# A nanobody against a DUF1844 domain

The binder covers a helical surface on a DUF1844 domain-containing protein from Nitrobacteraceae. The patch is largely hydrophobic, with a few polar side chains and a glutamate toward one end.

Target sequence: MKIFQGTSFSPQTIAIMTQALEQAVETLPEPVSSGTVQLLAKNIIDLAAQGDRDPERMKLLALLALQTKT

Starting nanobody (VHH): QVQLVESGGGLVQAGGSLRLSCAASGNIRFPDKMGWYRQTPGSQRELVATIPFFDSGSAGNTNYVDSVKGRFTISGDNAKNTVYLQMSSLKPEDTAVYYCNLANIFEALLEGGGYWGQGTQVTVSS

Folding the sequences together gives this model.
Amino acid sequence: MKIFQGTSFSPQTIAIMTQALEQAVETLPEPVSSGTVQLLAKNIIDLAAQGDRDPERMKLLALLALQTKT
Amino acid sequence: QVQLVESGGGLVQAGGSLRLSCAASGNIRFPDKMGWYRQTPGSQRELVATIPFFDSGSAGNTNYVDSVKGRFTISGDNAKNTVYLQMSSLKPEDTAVYYCNLANIFEALLEGGGYWGQGTQVTVSS
């Protein structure tokens, strides 16, 4: 995936992304597979690379993207 | 807040062995990997070994710098949130401060990202 070239995240942004992932995983029935966690993480990285810094919005959009997969 | 505490360093004769430990405490969410790095004065910190932070009994996808392959072994114990570096056949060039690192799935994207211990000195005399 080359859409992130030249993108770097501050430690504060990394903390926001971690919060969003934690909250997203908490909405899912346990156990949550490592594959699902990785997909949510990728979705959050994409959102942060586009400038999103709101953990609630990141959570909701990452979960929505997961639901649209076949 | 995550804290890393290294132990097991010391002075050892060439050809000897040491076992380093790094215990992680605090709220660890989505860990990706742990690793050992080393640094001598005036040099950049060098990767020694990394291990995926999964079921710690698995060798998984471990990585080593070429200079320690066959001599050092990284392993982990997820029940104790601890990573180990078994060092054998030690050489004077292994003398350095050894640092433990823990990175979650996002922190692994940053150069120097994640949590770092204070370091433990390993000195190998000839």
């Amino acid at each position: 995936m080359k859409i992130f070239q030249g993108t770097s995240f501050s430690p504060q942004t990394i903390a926001i992304m971690t919060q969003a992932l934690e909250q997203a995983v908490e909405t899912l029935p346990e156990p949550v597979s490592s594959g699902t966690v990785q997909l949510l993480a990728k979705n959050i990285i994409d959102l942060a690379a586009q400038g999103d810094r709101d953990p609630e919005r990141m959570k909701l959009l990452a979960l929505l993207a997961l639901q649209t997969k076949t | 807040q995550v804290q890393l505490v290294e132990s097991g360093g010391g002075l050892v004769q060439a050809g000897g062995s040491l076992r380093l430990s790094c215990a992680a405490s605090g709220n660890i969410r989505f860990p990706d990997k742990m690793g050992w790095y080393r640094q001598t004065p005036g040099s950049q910190r060098e990767l020694v070994a990394t291990i995926p932070f999964f079921d710690s009994g698995s060798a998984g996808n471990t990585n080593y710098v070429d200079s320690v392959k066959g001599r050092f072994t990284i392993s982990g114990d997820n029940a104790k949130n601890t990573v180990y570096l078994q060092m054998s056949s030690l050489k004077p060039e292994d003398t350095a401060v050894y640092y433990c690192n823990l990175a979650n799935i996002f922190e692994a994207l940053l150069e120097g990202g994640g949590y770092w211990g204070q370091g433990t000195q390993v000195t190998v005399s000839s």

Numbering is sequential along each chain, with no antibody scheme. At the start, the nanobody's CDR1 meets target Leu21, Glu22 and Val25, while CDR3 lies across the surface from Ile14 to Ile45. All structures and binding outcomes here are computed, not measured.

Each design mutates the baseline, the best nanobody so far. Mutated residues always belong to the binder, and the residues they touch belong to the target.

## F106Y

Phe106 in CDR3 rests against target Ile14, Met17, Thr18, Leu21, Ala41, Ile44 and Ile45. With F106Y installed, the nanobody is predicted to be an inferior binder. No reliable pose emerges, perhaps because the added hydroxyl is costly to bury in this mostly nonpolar site.

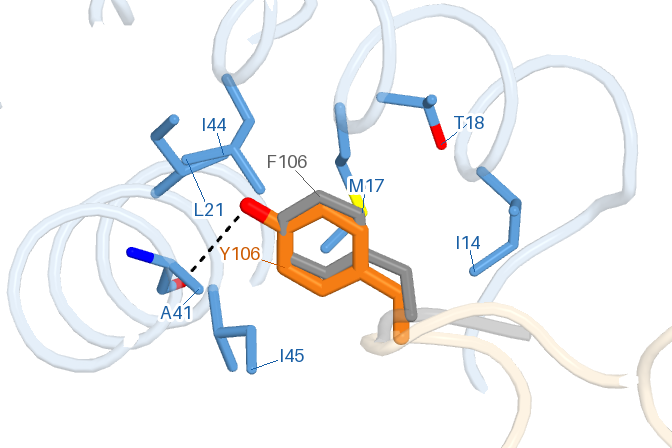
F106Y near target Met17, Leu21 and Ile45, with the old side chain gray, the new one orange and target residues blue. Each close-up shows one of several predicted models, with close polar atoms joined by dashes; the text follows the consensus of the predictions, so the two can differ.

## R29L/F30H

In CDR1, Arg29 forms a salt bridge with target Glu22, and Phe30 lies on Leu21, Glu22 and Val25. The prediction for R29L/F30H is a setback. The binder cannot be placed with confidence. The pair removes a charge and makes a hydrophobic contact more polar, and either could be responsible.

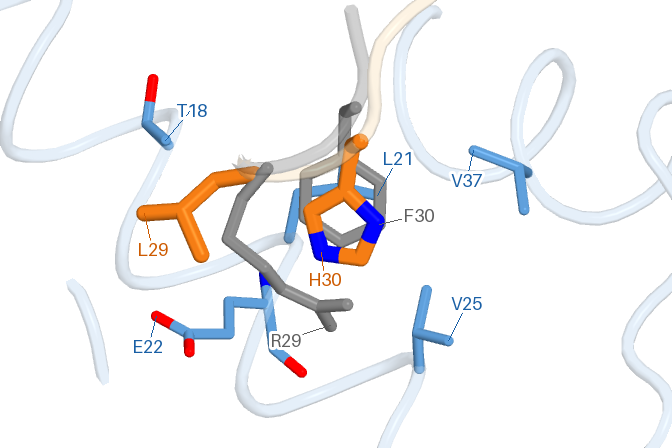
R29L/F30H beside target Leu21, Glu22 and Val25.

## R29M/F30Y/L109W

The same CDR1 positions change along with Leu109, which touches target Ile45. If we introduce R29M/F30Y/L109W, we expect much looser binding. The pose is again uncertain, so the lost charge, added hydroxyl and bulky indole all remain possible causes.

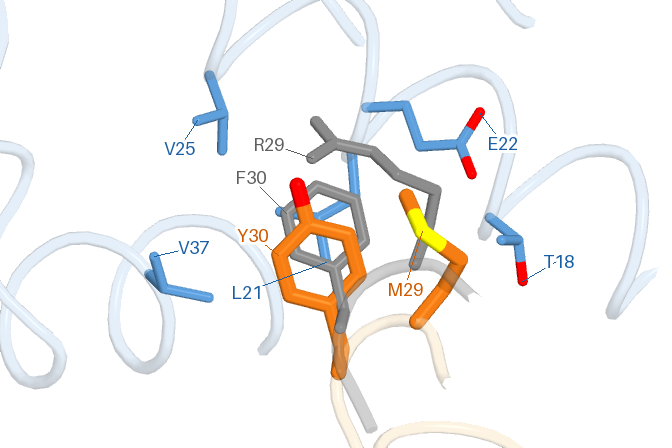
R29M and F30Y near target Leu21, Glu22 and Val25.

## R29E/F106Y/L109I

These mutations replace the arginine paired with target Glu22, the central phenylalanine and the leucine on Ile45. Versus the baseline, R29E/F106Y/L109I is predicted to be by far the weaker binder. It has no dependable pose. Tyr106 is already unfavorable alone, and Glu29 may add repulsion from Glu22.

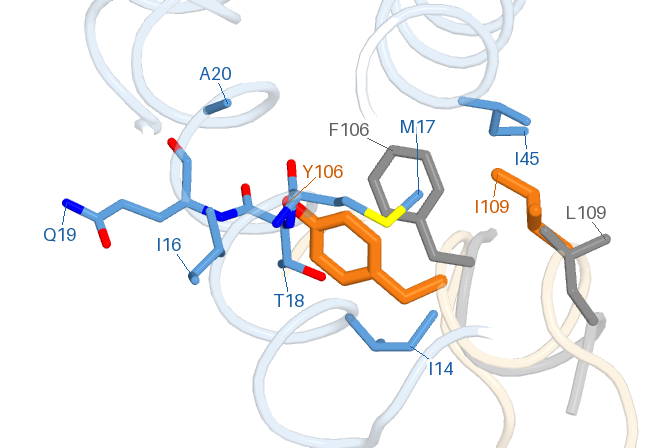
F106Y and L109I, with the variant overlaid on the earlier pose, near target Ile14, Met17 and Ile45.

## F106I/L110I/E111G

Phe106 occupies the central hydrophobic site, Leu110 touches target Ile14, and Glu111 has no stable partner. With F106I/L110I/E111G installed, the model predicts a superior binder, which becomes the baseline.

The pose shifts. Ile106 sits on target Met17, Leu21, Ala41 and Ile45, and Ile110 reaches Phe9, Ile14 and Ile45. Binder Leu109 gains Ala41 and Lys42, while binder Ile105 leaves Gln38. A smaller residue at 106 may let the neighboring loop settle closer, though no single mutation can be credited.

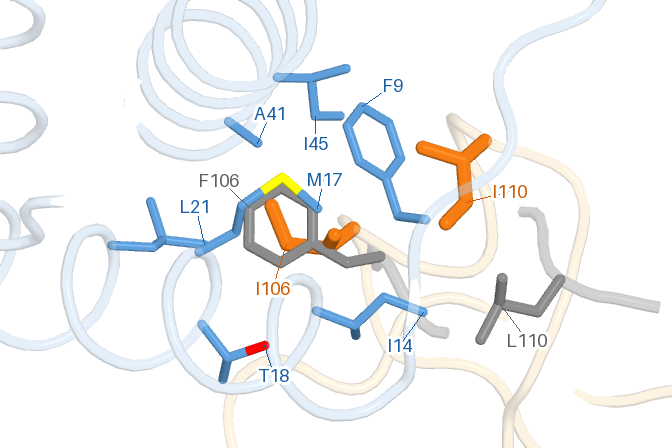
F106I and L110I among target Phe9, Ile14, Met17, Leu21 and Ile45.

## R29Y/I106V

Arg29 pairs with target Glu22, and Ile106 contacts Met17, Leu21, Ala41 and Ile45. In the prediction, R29Y/I106V is a large setback. No trustworthy pose is found. Valine may underfill the central site, but its effect cannot be separated from that of Tyr29.

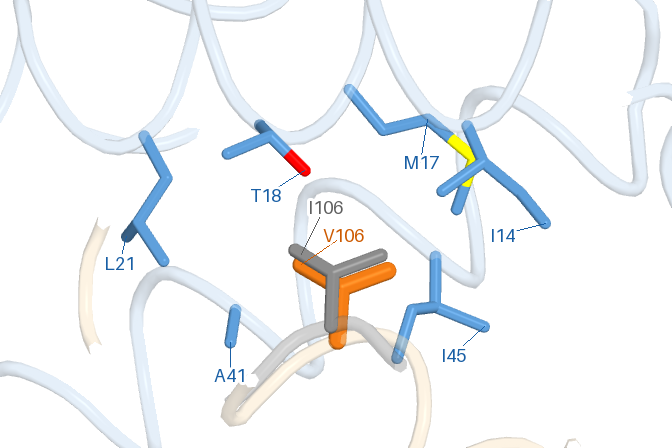
I106V facing target Met17, Leu21, Ala41 and Ile45.

## P31I/E107Q/G112D

Pro31 and Gly112 make no lasting target contact, and Glu107 only grazes Ile14. If we introduce P31I/E107Q/G112D, we see tighter predicted binding, and all three carry forward.

Ile31 stays off the target, Gln107 still grazes Ile14, and Asp112 now rests against it. Binder Ile105 regains Gln38, and binder Leu109 forms a backbone-to-backbone hydrogen bond with target Ile3. The benefit may be indirect, through loop shapes that engage the target's N-terminal segment.

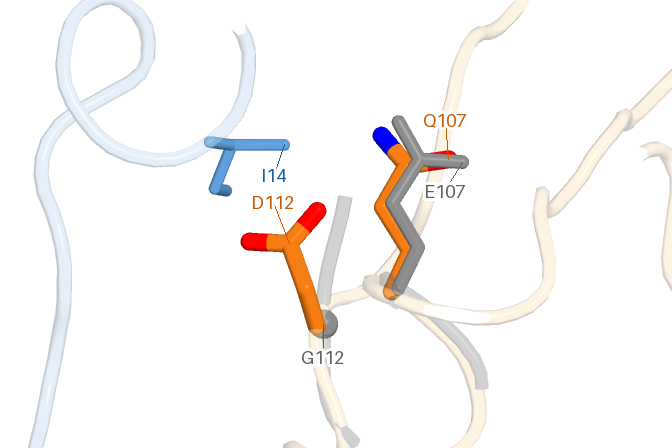
E107Q and G112D beside target Ile14.

## L109I

Besides its backbone bond, Leu109 has contacts with target Ile3, Ala41, Lys42 and Ile45. Versus the baseline, L109I is predicted to be about as good a binder, and it is not kept.

Ile109 retains only Ile45, and binder Arg29 packs less against Glu22. New contacts may compensate: binder Asn27 hydrogen-bonds to Glu22, and binder Ile105 reaches Val37.

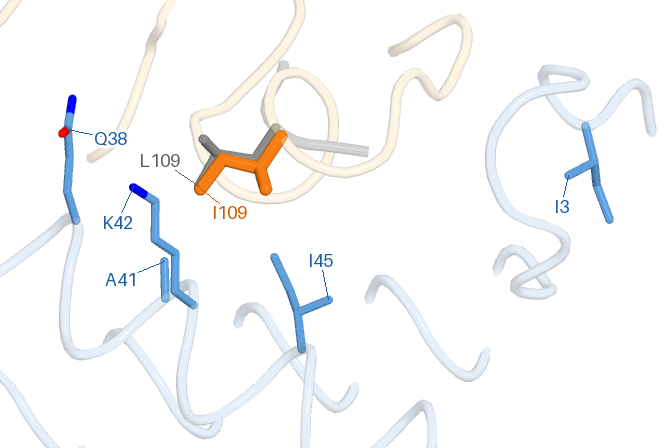
L109I near target Ile3, Ala41, Lys42 and Ile45.

## F30I

Phe30 now covers target Leu21, Glu22, Val25 and Val37. With F30I installed, the modelled binder is roughly equivalent, so the baseline stands.

Ile30 keeps Leu21 and Glu22, although binder Arg29 loses its packing and Leu109 its backbone bond. A sizeable hydrophobic side chain seems sufficient here, even without a ring.

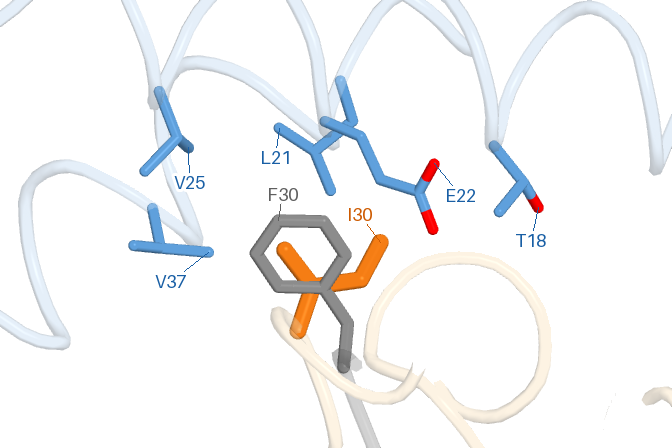
F30I against target Leu21, Glu22, Val25 and Val37.

## R29H/G57S/G111Y

Arg29 holds its salt bridge to target Glu22, while Gly57 in CDR2 brushes Ser34 and Gly111 brushes Lys2. The computed result for R29H/G57S/G111Y is a neutral change, and it is not adopted.

His29 only skims Glu22, Ser57 stays near Ser34, and Tyr111 meets Gln5. The backbone bond of binder Leu109 disappears. The salt bridge thus looks dispensable, at least alongside these mutations.

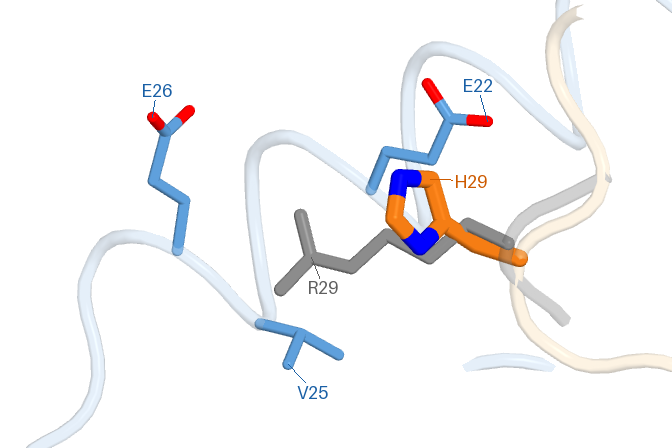
R29H near target Glu22, Val25 and Glu26.

## I106Y/D112W

Ile106 fills the central site, and Asp112 leans on target Ile14. If we introduce I106Y/D112W, the expected result is far looser binding.

Tyr106 hydrogen-bonds to the backbone of target Met17 and touches Thr18, but loses Leu21. Trp112 contacts Ile14, which binder Ile110 gives up. The new bond apparently fails to pay for the altered packing. This agrees with the other Tyr106 designs, though tryptophan may contribute.

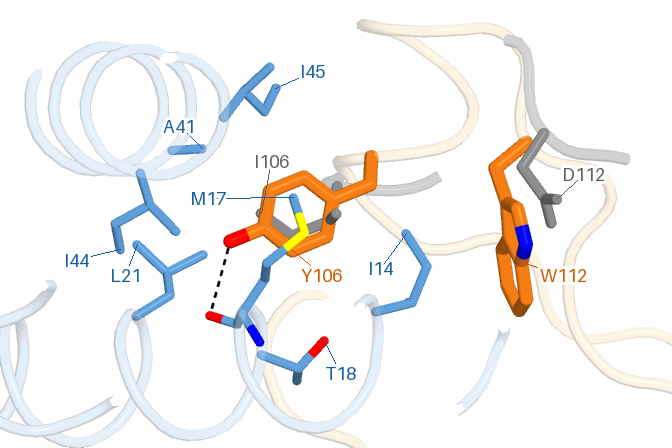
I106Y/D112W near target Ile14, Met17, Thr18 and Leu21.

## N27R/G111W/D112M

Asn27 lightly touches target Glu22, Gly111 lightly touches Lys2, and Asp112 lies on Ile14. Versus the baseline, N27R/G111W/D112M is predicted to be the weaker binder.

Arg27 gains a salt bridge with Glu22, Trp111 finds no steady partner, and Met112 moves to Ser8 and Phe9. Binder Leu109 loses its backbone bond, but so do the neutral designs, so the contacts do not fully explain the decline.

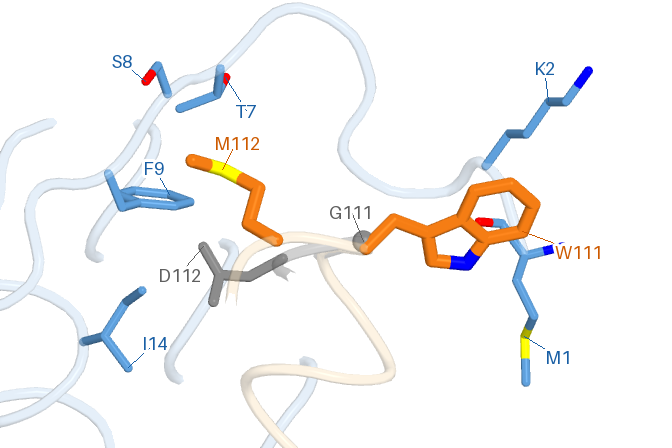
G111W and D112M near target Lys2, Ser8, Phe9 and Ile14.

## F30P/G57K/D112S

Phe30 covers the patch around target Leu21 and Val25, Gly57 skims Ser34, and Asp112 contacts Ile14. With F30P/G57K/D112S installed, the nanobody is modelled as a greatly inferior binder.

The pose shifts, and none of the new residues holds a target contact. Binder Ile31 moves onto Leu21 and Glu22 instead. Losing Phe30 is a plausible cause, though it is not isolated here.

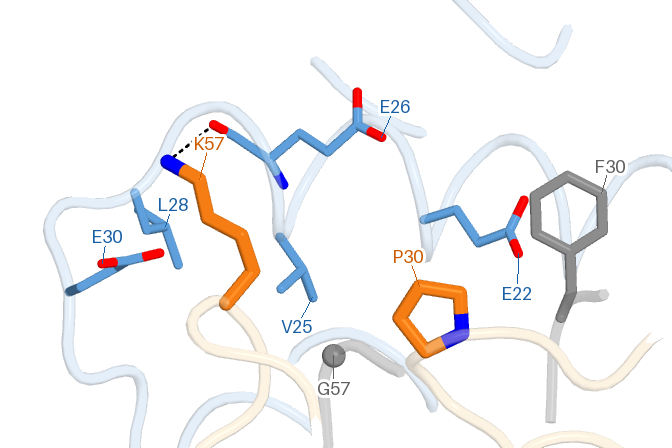
F30P and G57K, with the old binder overlaid on the new pose, near target Glu22, Val25 and Glu26.

## I110V/G111D/D112L

Ile110 spans target Phe9, Ile14 and Ile45, Gly111 grazes Lys2, and Asp112 touches Ile14. I110V/G111D/D112L comes out as a predicted setback.

Asp111 forms a salt bridge with Lys2 and Leu112 keeps Ile14, but Val110 no longer reaches Ile14, and the backbone bond of binder Leu109 goes. An exposed charge pair may be poor compensation for reduced hydrophobic packing.

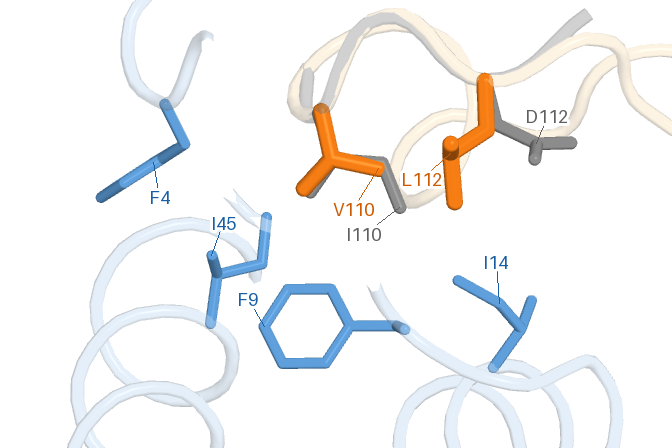
I110V and D112L near target Phe4, Phe9, Ile14 and Ile45.

## D32Y/I105V

Asp32 has no consistent target contact, and Ile105 rests on Gln38. If we introduce D32Y/I105V, computed binding is tighter, and this becomes the baseline.

Tyr32 just reaches target Met1, and Val105 sits lightly against Gln38 and Ala41. These faint contacts do not readily explain the gain, and either mutation could supply it.

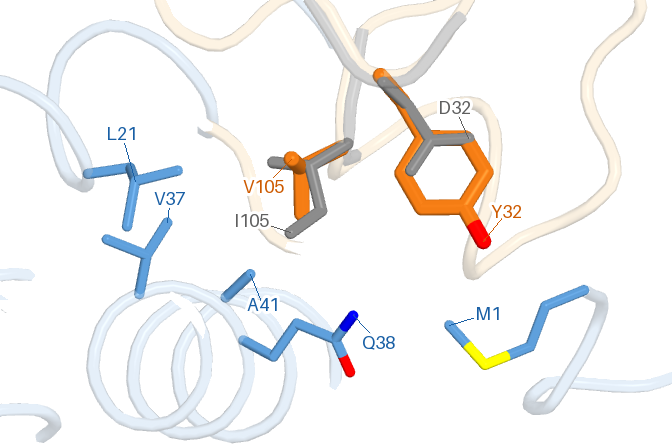
D32Y/I105V near target Met1, Gln38 and Ala41.

## F30N/K33S

Phe30 still lies across target Leu21, Glu22, Val25 and Val37, while Lys33 has no regular partner. Versus the baseline, F30N/K33S is expected to be much the weaker binder.

Asn30 only grazes those residues, Ser33 stays off the target, and binder Leu109 loses Ala41 and Lys42. A small polar amide probably covers this patch poorly.

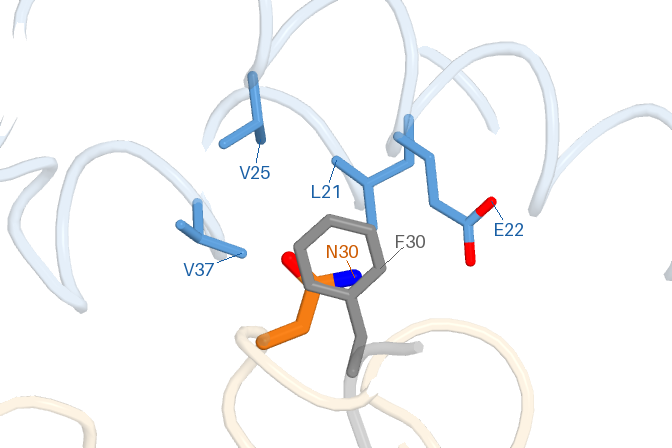
F30N facing target Leu21, Glu22, Val25 and Val37.

## F30N

Here Phe30, with the same contacts, is replaced alone. With F30N installed, the prediction is a far inferior binder.

Asn30 makes only glancing contact with target Val25, Val32 and Val37, although binder Val105 gains packing on Val37 and Gln38. This mutation is enough for a large loss without K33S, supporting a need for hydrophobic bulk at position 30.

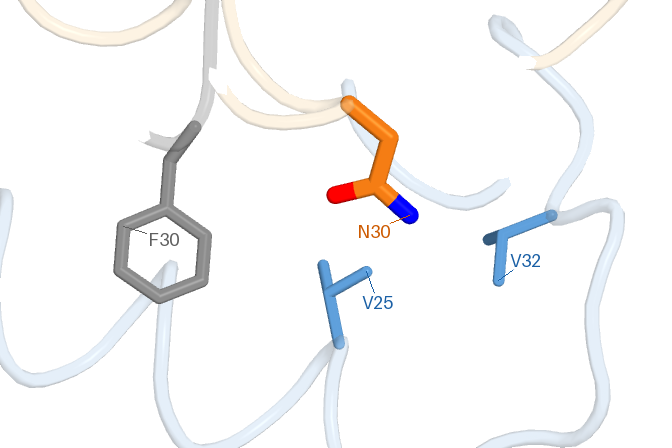
F30N, with the old binder overlaid on the new pose, near target Val25 and Val32.

## S58N

Ser58 in CDR2 has no persistent contact with the target. The predicted outcome for S58N is an improvement, and it is kept.

Asn58 only brushes target Gln38, but the backbone of binder Ser56 now hydrogen-bonds to that residue. Asparagine may favor a loop conformation that presents this backbone to the target.

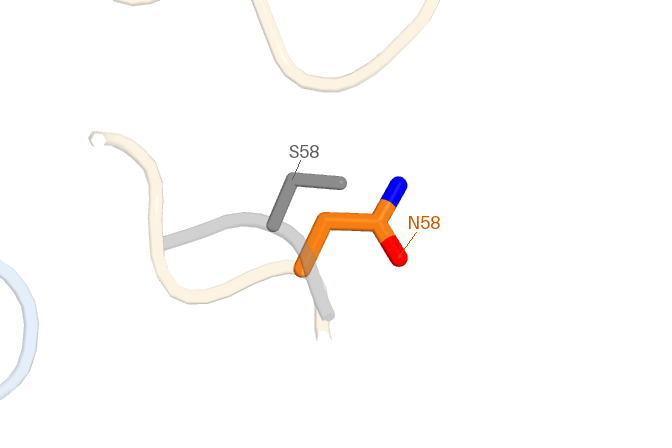
S58N, with no target residue close enough to be drawn.

## What the target favors

The best design carries P31I/D32Y/S58N/I105V/F106I/E107Q/L110I/E111G/G112D. It is predicted to bind far better than the start, with a confidently modelled interface.

Final sequence: QVQLVESGGGLVQAGGSLRLSCAASGNIRFIYKMGWYRQTPGSQRELVATIPFFDSGNAGNTNYVDSVKGRFTISGDNAKNTVYLQMSSLKPEDTAVYYCNLANVIQALIGDGGYWGQGTQVTVSS

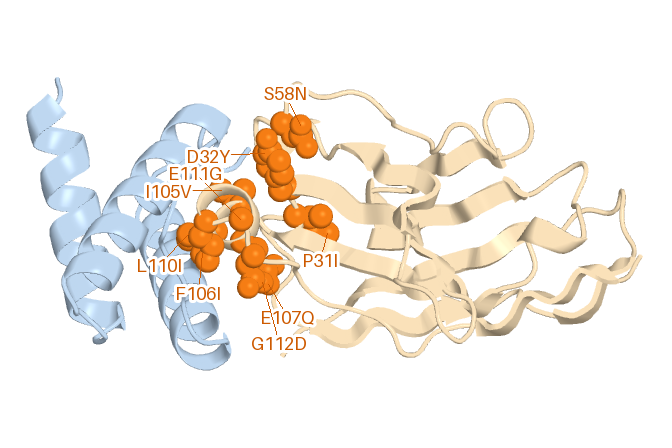
The final complex, with the target pale blue, the binder pale orange and side chains that differ from the start as orange spheres.

The predictions favor hydrophobic side chains of well-matched size. Binder position 30 needs a substantial nonpolar residue, phenylalanine or isoleucine, over target Leu21 and Glu22. Isoleucine suits position 106, between Met17, Leu21, Ala41 and Ile45, and position 110, against Phe9, Ile14 and Ile45. Leu109 links the helical surface to the target's N-terminal segment, ending with backbone bonds to Ile3 and Phe4, though isoleucine there does about as well in the model.

Polar contacts surround this core. Binder Asn104 hydrogen-bonds to Thr18 but is never varied, and Asn58 appears to support the Ser56 bond to Gln38. Asp112 beside Ile14 is worth retaining, since every design replacing it fares worse, always with other mutations present.

The predictions argue most clearly against asparagine at 30 and tyrosine at 106. Valine at 106 or 110 is suspect, though seen only in combinations. Added salt bridges to target Glu22 or Lys2 bring no predicted gain in the designs that form them, so hydrophobic fit takes priority.